Scientist: A leucine on one strand of the target has several binder side chains gathered around it. The target is the Ig-like C1-type domain of the human IgG receptor FcRn large subunit p51: PPSMRLKARPSSPGFSVLTCSAFSFYPPELQLRFLRNGLAAGTGQGDFGPNSDGSFHASSSLTVKSGDEHHYCCIVQHAGLAQPLRVE

The starting design is a helical minibinder of 81 residues: PSRAELARALRRALIMEGMLENLSEAERREIVRRARSPRDAVRRVFAILRRRLRAKGDLDEAQVENSEALLWRSVRRALAN

Structure prediction before any mutation:
């Protein structure tokens, strides 16, 4: 199953980028989604690739207003998880 | 569908959409008890969420409408299996 991380960093003035990352997962099929206040907020801009050991990594990034970061979480779906996992 | 089937479908749909933690067990039970249809159950979920979001000044009608449609689709899938 994937190891997960959700991080925020500043970008342009007044904005931050949230990045939801999934590490070391197999099989490669995986979905990342963002929620804001518990409601669908888009999937963001994604990246996906293989690791040298045959596992995979993925990330997705969403630009949000500075100060609004705490309203967001990430939902991951993957076969290695019994049900979707909420990452905060 | 029976009340039991609706309760299971709604719970499954909320899990799949990442929304389970936003409703208490008591709230979910009351929604299922009062719902006149599966669609009505979804509407009742969003009546609660709209009220909360409005009270916090966080209500975005377009986001709410989209999320309601997604939850309804997820409920239909759960009932169809």
């Amino acid at each position: 199953p994937p190891s997960m991380r959700l991080k925020a960093r500043p970008s342009s003035p007044g904005f931050s980028v949230l990045t939801c990352s999934a590490f070391s997962f197999y099989p490669p099929e995986l979905q990342l989604r963002f929620l804001r206040n518990g409601l669908a907020a888009g999937t963001g801009q994604g990246d996906f690739g293989p690791n040298s050991d045959g596992s995979f990594h993925a990330s997705s990034s969403l630009t949000v207003k500075s100060g609004d970061e705490h309203h967001y979480c990430c939902i991951v779906q993957h076969a290695g998880l019994a049900q979707p996992l909420r990452v905060e | 569908p029976s009340r039991a089937e609706l309760a299971r479908a709604l719970r499954r749909a909320l899990i799949m959409e990442g929304m389970l933690e936003n409703l208490s067990e008591a709230e979910r039970r009351e929604i299922v008890r009062r719902a006149r249809s599966p669609r009505d159950a979804v509407r009742r979920v969003f009546a609660i969420l709209r009220r909360r979001l409005r009270a916090k000044g966080d209500l975005d009608e377009a986001q709410v409408e989209n999320s309601e449609a997604l939850l309804w689709r997820s409920v239909r899938r759960a009932l169809a299996n």

How do they meet?

Colleague: That leucine is target Leu39, and binder Met19, Phe46, Gln63 and Ser67 lie against it. Binder Glu17 and Glu21 form salt bridges with target Arg33 and Arg86, respectively. All structures here, and every gain, loss or neutral effect, are computed rather than measured.

Scientist: What happens on mutating binder Gln63 to His, in helix 4?

Colleague: It is predicted to be tolerated. Glutamine hydrogen bonds to the backbone of target Arg36, Leu39 and Ala40, whereas histidine rests against Arg36. Binder Glu17 and Met19 gain contact with target Ala40, perhaps offsetting the lost bonds. The starting sequence remains the working design.

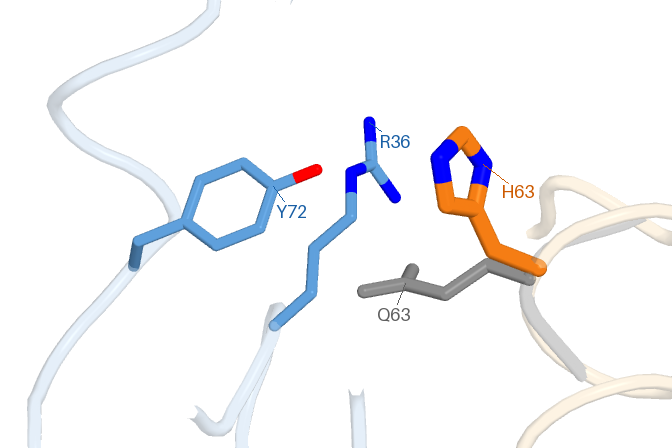
Binder Gln63 to His near target Arg36 and Tyr72, with the old binder overlaid on the new pose, the old side chain gray, the new one orange and target residues blue. Throughout, dashed lines are the polar contacts of just the one model drawn; some don't hold up in repeat predictions, and the text doesn't count them.

Scientist: What about binder Asn22 to Gln, Glu65 to Ala and Asn66 to Phe together?

Colleague: This mutant underperforms in silico and is dropped. Loop residue Asn22 only grazes target Gly38 and Arg86, while in helix 4 Asn66 brushes target Ala40 and Glu65 has no stable partner. The mutant cannot be placed reliably, so the contacts offer no explanation.

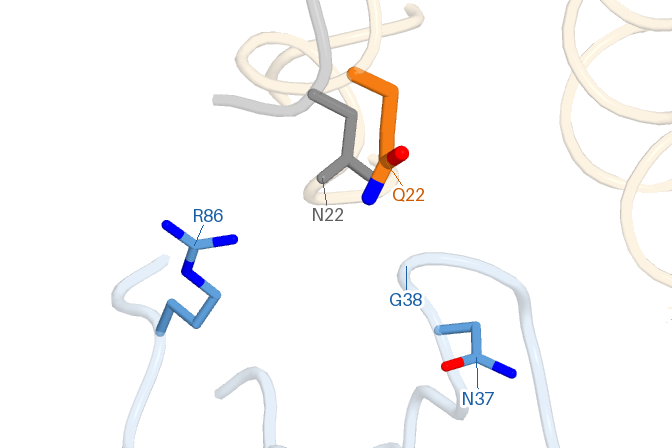
Binder Asn22 to Gln beside target Asn37, Gly38 and Arg86.

Scientist: And binder Asn22 to Gln with Gln63 to Leu?

Colleague: The predicted effect is negative. A leucine side chain cannot make glutamine's hydrogen bonds to the target backbone and may lack histidine's compensating contacts. The pose is uncertain, though, and neither mutation is isolated.

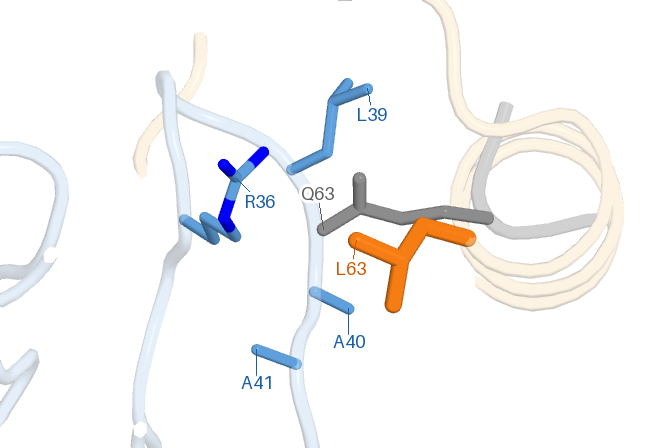
Binder Gln63 to Leu with target Arg36, Leu39, Ala40 and Ala41.

Scientist: Suppose binder Gln63 to His comes with Ser67 to Ala.

Colleague: The pair is predicted to be tolerated, but is not kept. Alanine lacks the hydroxyl that serine offers to the backbone of target Ala40. That bond may be dispensable here, although there is no dependable structure to confirm it.

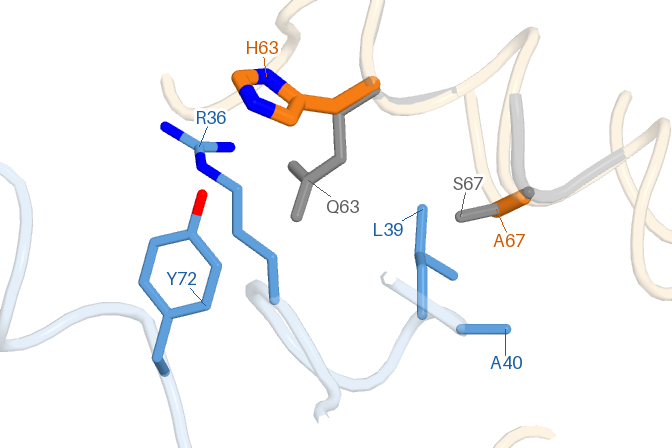
Binder Gln63 to His and Ser67 to Ala, old binder overlaid on the new pose, with target Arg36, Leu39, Ala40 and Tyr72.

Scientist: How do binder Met16 to Gln, Met19 to Gln and Arg34 to Lys fare?

Colleague: The predicted effect is neutral, so the working design stands. In helix 1, Gln16 keeps a backbone hydrogen bond to target Arg33 and trades contact with target Pro84 for a hydrogen bond to Gln77. Binder Gln19 loses methionine's close fit against target Leu39, and position 34 has no steady contact either way. Gains and losses may cancel.

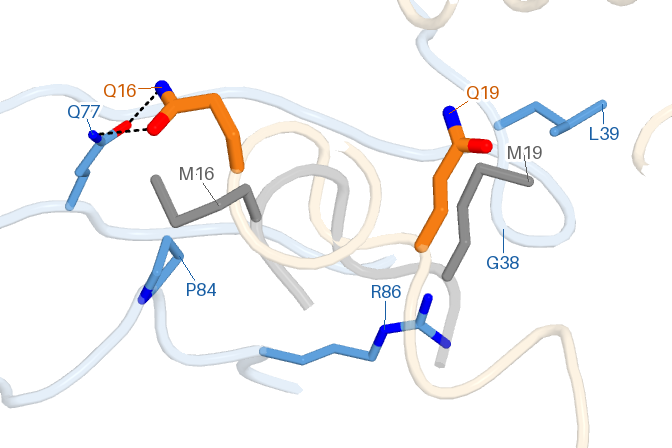
Binder Met16 to Gln and Met19 to Gln among target Gly38, Leu39, Gln77, Pro84 and Arg86.

Scientist: What does binder Met16 to Gln do alone?

Colleague: It performs about the same in silico and is not adopted. Its placement is unresolved, but the result suggests that methionine's nonpolar contact with target Pro84 is replaceable.

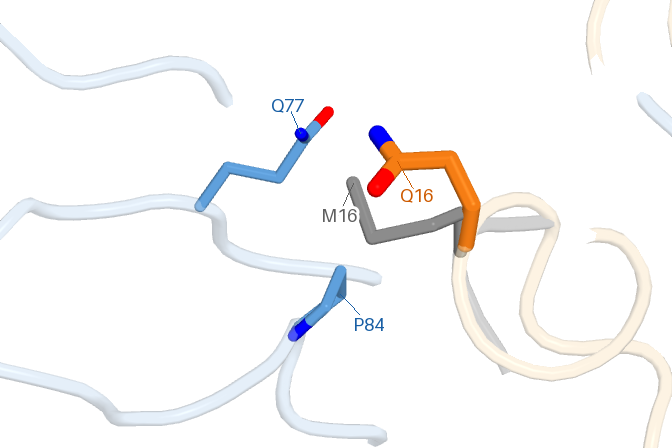
Binder Met16 to Gln near target Gln77 and Pro84.

Scientist: What of binder Glu17 to Lys in helix 1, with Val64 to Phe in helix 4?

Colleague: That is predicted to be damaging. Lysine puts a positive charge where glutamate pairs with target Arg33, and phenylalanine adds bulk where valine skims target Leu39. Repulsion or crowding could be responsible, and no trustworthy pose distinguishes them.

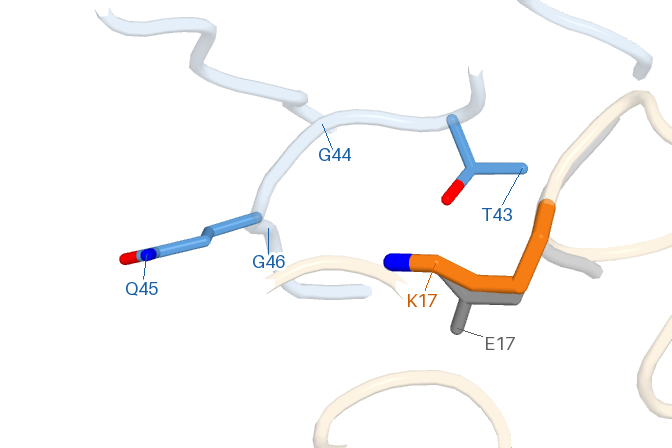
Binder Glu17 to Lys, old binder overlaid on the new pose, with target Thr43, Gly44, Gln45 and Gly46.

Scientist: And binder Ile15 to Tyr, in helix 1?

Colleague: It underperforms in silico. Isoleucine sits against target Gln83, and the larger aromatic ring may fit poorly there, though the new geometry is uncertain.

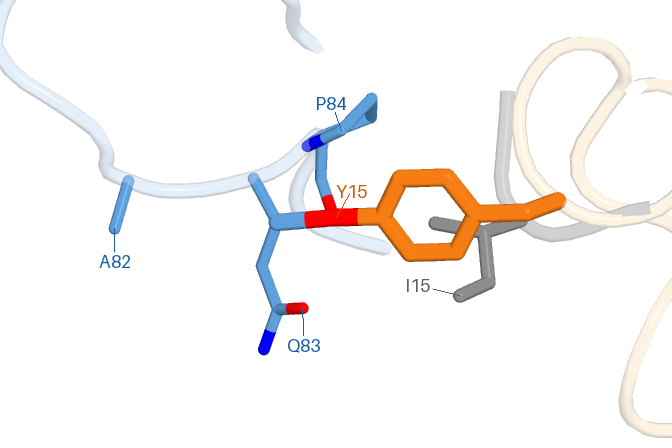
Binder Ile15 to Tyr beside target Ala82, Gln83 and Pro84.

Scientist: Take binder Met19 to Ile, Ser67 to Ala and Ala69 to Ser.

Colleague: Their predicted effect is negative. Met19 and Ser67 both touch target Leu39, while Ala69 has no lasting contact. A branched residue at 19 and a smaller one at 67 might disturb that fit together, but without a reliable pose the cause stays open.

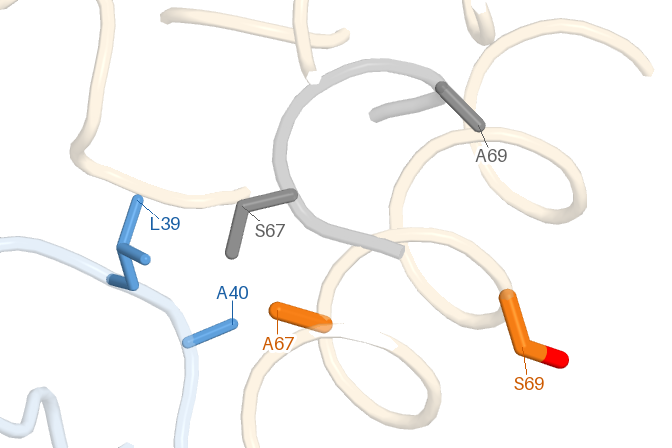
Binder Ser67 to Ala and Ala69 to Ser with target Leu39 and Ala40.

Scientist: What about Met19 to Ser and Glu21 to Asp, both in a binder loop?

Colleague: They are predicted to be tolerated, leaving the working design unchanged. Serine exchanges contact with target Leu39 for a hydrogen bond to the backbone of target Gly38, perhaps an even trade. Aspartate, though shorter than glutamate, still forms the salt bridge with target Arg86.

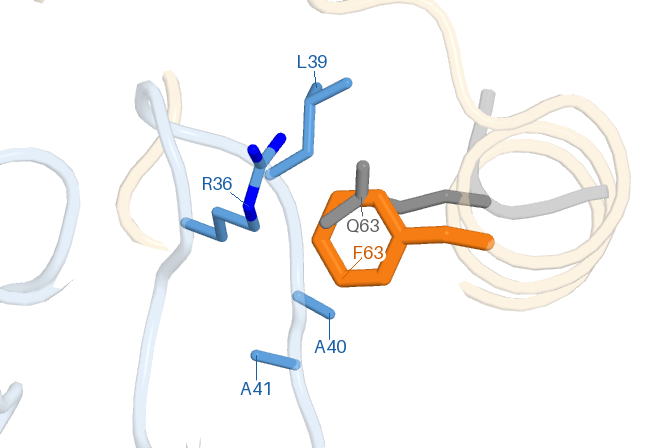
Binder Gln63 to Phe with target Arg36, Leu39, Ala40 and Ala41.

Scientist: Just before that pair in the order of mutants comes binder Met16 to Phe with Gln63 to Phe. How does it compare?

Colleague: It is predicted to be damaging. Phenylalanine at 63 cannot reproduce glutamine's side-chain hydrogen bonds, and at 16 it puts a rigid ring where flexible methionine meets target Pro84. Either could matter, as the complex is poorly defined. The starting sequence therefore stays in place, and the loop pair, Met19 to Ser with Glu21 to Asp, merely matches it.

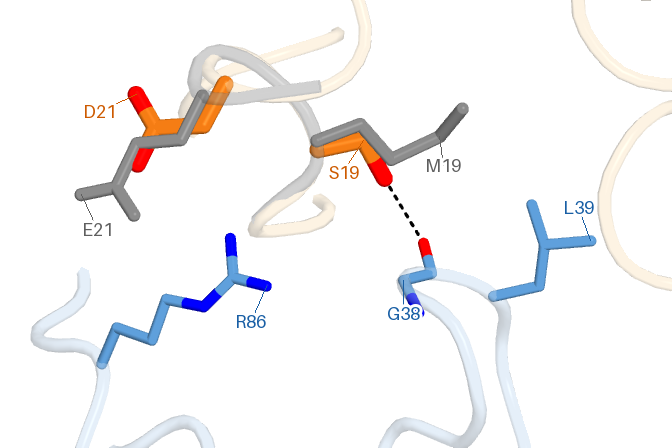
Binder Met19 to Ser and Glu21 to Asp near target Gly38, Leu39 and Arg86.

Scientist: How does binder Ile15 to Leu do?

Colleague: The predicted effect is neutral, and it is not kept. Leucine reaches target Pro84 as well as Gln83, but hydrogen bonds from binder Gly18 to target Arg86 and from binder Gln63 to target Ala40 disappear. An isoleucine-sized side chain seems to suit this spot better than tyrosine.

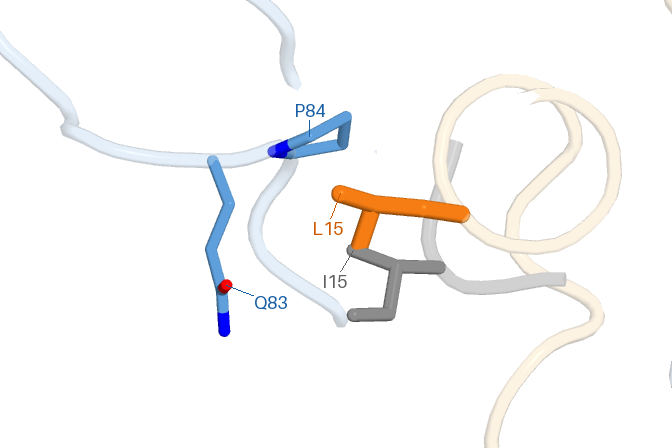
Binder Ile15 to Leu beside target Gln83 and Pro84.

Scientist: And binder Glu21 to Asp by itself?

Colleague: It is predicted to be tolerated, without displacing the working design. No clear pose emerges, but aspartate retains the negative charge that pairs with target Arg86, which may matter more than length.

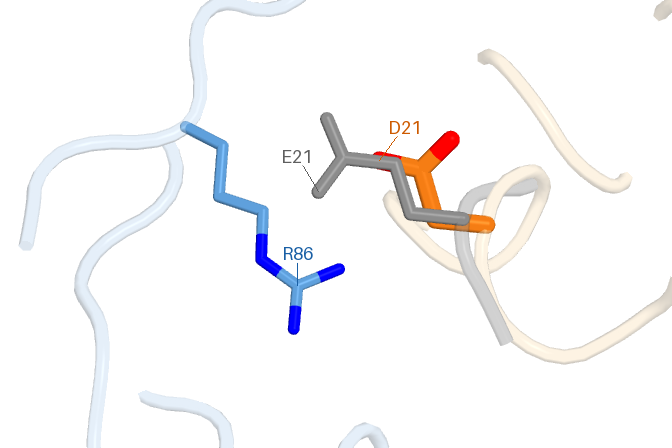
Binder Glu21 to Asp with target Arg86.

Scientist: What happens with binder Asn22 to Gln plus Gln63 to His?

Colleague: This mutant outperforms in silico and becomes the working design. The longer Gln22 settles against target Gly38, and His63 lies on target Arg36. Binder Leu49 gains contact with target Leu39, and binder Glu17 and Met19 with target Ala40, while contacts with target Gln83 and Pro84 fade. Since His63 alone is neutral, Gln22 appears to supply the gain in this setting, although its earlier combinations underperform.

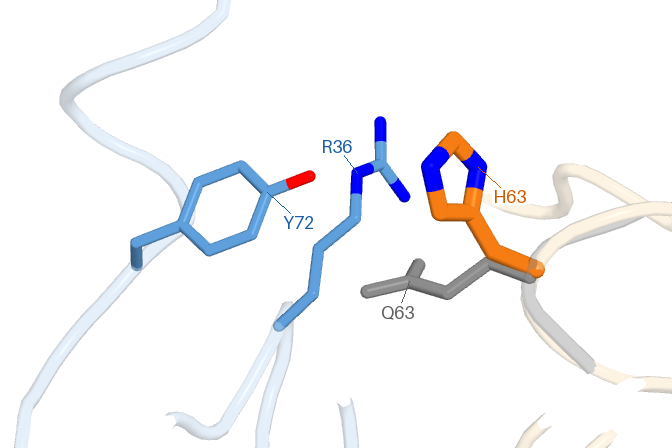
Binder Gln63 to His, old binder overlaid on the new pose, with target Arg36 and Tyr72.

Scientist: From there, what about binder Met16 to Gln, Asp58 to Leu and Asn66 to Phe?

Colleague: The set is predicted to be advantageous, and all three carry forward. Gln16 adds a hydrogen bond to target Gln31 while keeping its backbone bond to target Arg33. Phe66 covers target Ala41, a small nonpolar surface that asparagine hardly reaches. Loop residue Leu58 only brushes target Asn37 and His71. The new contacts may help, but no single mutation can take the credit.

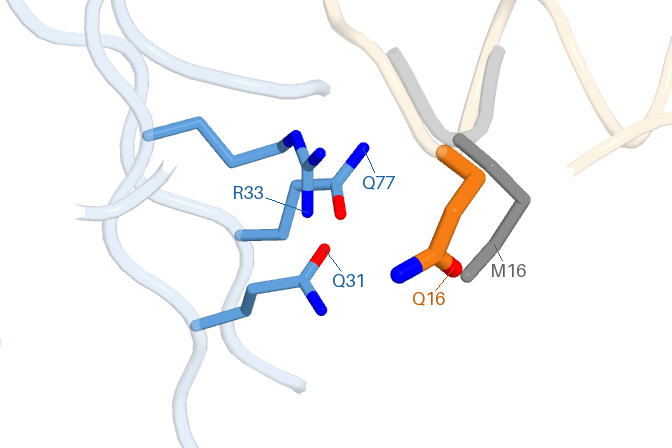
Binder Met16 to Gln among target Gln31, Arg33 and Gln77.

Scientist: What does binder Gln22 to Tyr do?

Colleague: The predicted effect is strongly negative, so Gln22 stays. Glutamine fits against Gly38 in a target loop, where a bulky ring may lack room. That remains an inference, since the mutant has no convincing pose.

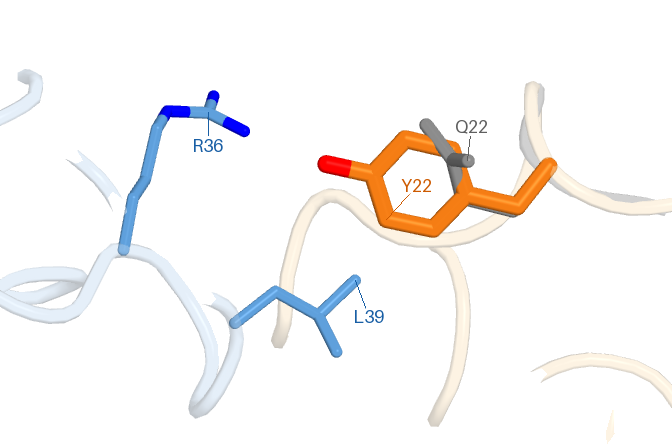
Binder Gln22 to Tyr, old binder overlaid on the new pose, with target Arg36 and Leu39.

Scientist: And binder Glu65 to Ala, in helix 4?

Colleague: It outperforms in silico and joins the working design. Neither side chain touches the target consistently, so contacts do not explain the gain. Alanine's preference for helices is one possible reason.

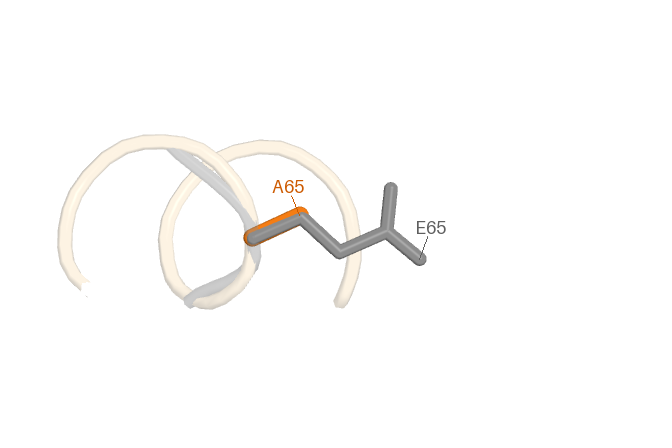
Binder Glu65 to Ala, with no target residue near enough to draw.

Scientist: How about binder Glu17 to Gly?

Colleague: It is predicted to be severely damaging and is discarded. Glycine gives up the salt bridge with target Arg33 and the close contact with target Ala40. Binder Ile15 also loses a backbone bond to target Gln77, and binder Phe46 leaves target Leu39. A new salt bridge from binder Asp60 to target Arg36 apparently cannot compensate, and glycine may also loosen helix 1.

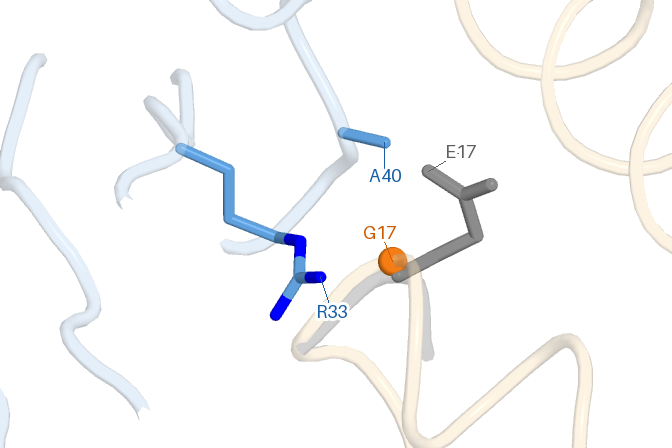
Binder Glu17 to Gly near target Arg33 and Ala40.

Scientist: Which design comes out best overall?

Colleague: The one carrying Met16 to Gln, Asn22 to Gln, Asp58 to Leu, Gln63 to His, Glu65 to Ala and Asn66 to Phe: PSRAELARALRRALIQEGMLEQLSEAERREIVRRARSPRDAVRRVFAILRRRLRAKGLLDEAHVAFSEALLWRSVRRALAN

It far outperforms the start in silico, with moderate confidence in its modelled interface.

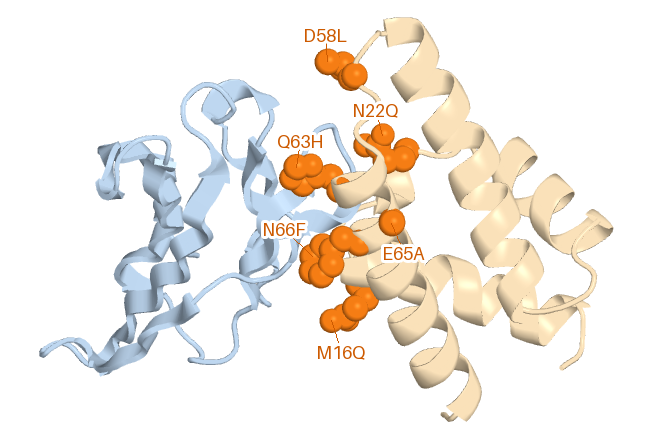
The whole final complex, with the target pale blue, the binder pale orange and side chains that differ from the start as orange spheres.

Scientist: So what does this target want from a binder?

Colleague: The predictions favor a largely nonpolar cradle for target Leu39, built from binder Met19, Phe46, Leu49, Leu53, Val64 and Ser67. Binder Leu70 and Phe66 extend it over target Ala40 and Ala41. They also favor acidic residues facing the target's arginines: Glu17 for Arg33, and glutamate or aspartate at 21 for Arg86. Binder Gln22 on target Gly38 works well with binder His63 on target Arg36, while the binder backbone at 15 and 16 bonds to target Gln77 and Arg33.

In the binder, the predictions argue against glycine at 17 and tyrosine at 15 or 22. Lysine at 17 and leucine or phenylalanine at 63 are suspect, though seen only in combinations. Context matters too: Gln22, Ala65 and Phe66 underperform together on the starting sequence, yet all belong to the design the predictions favor most.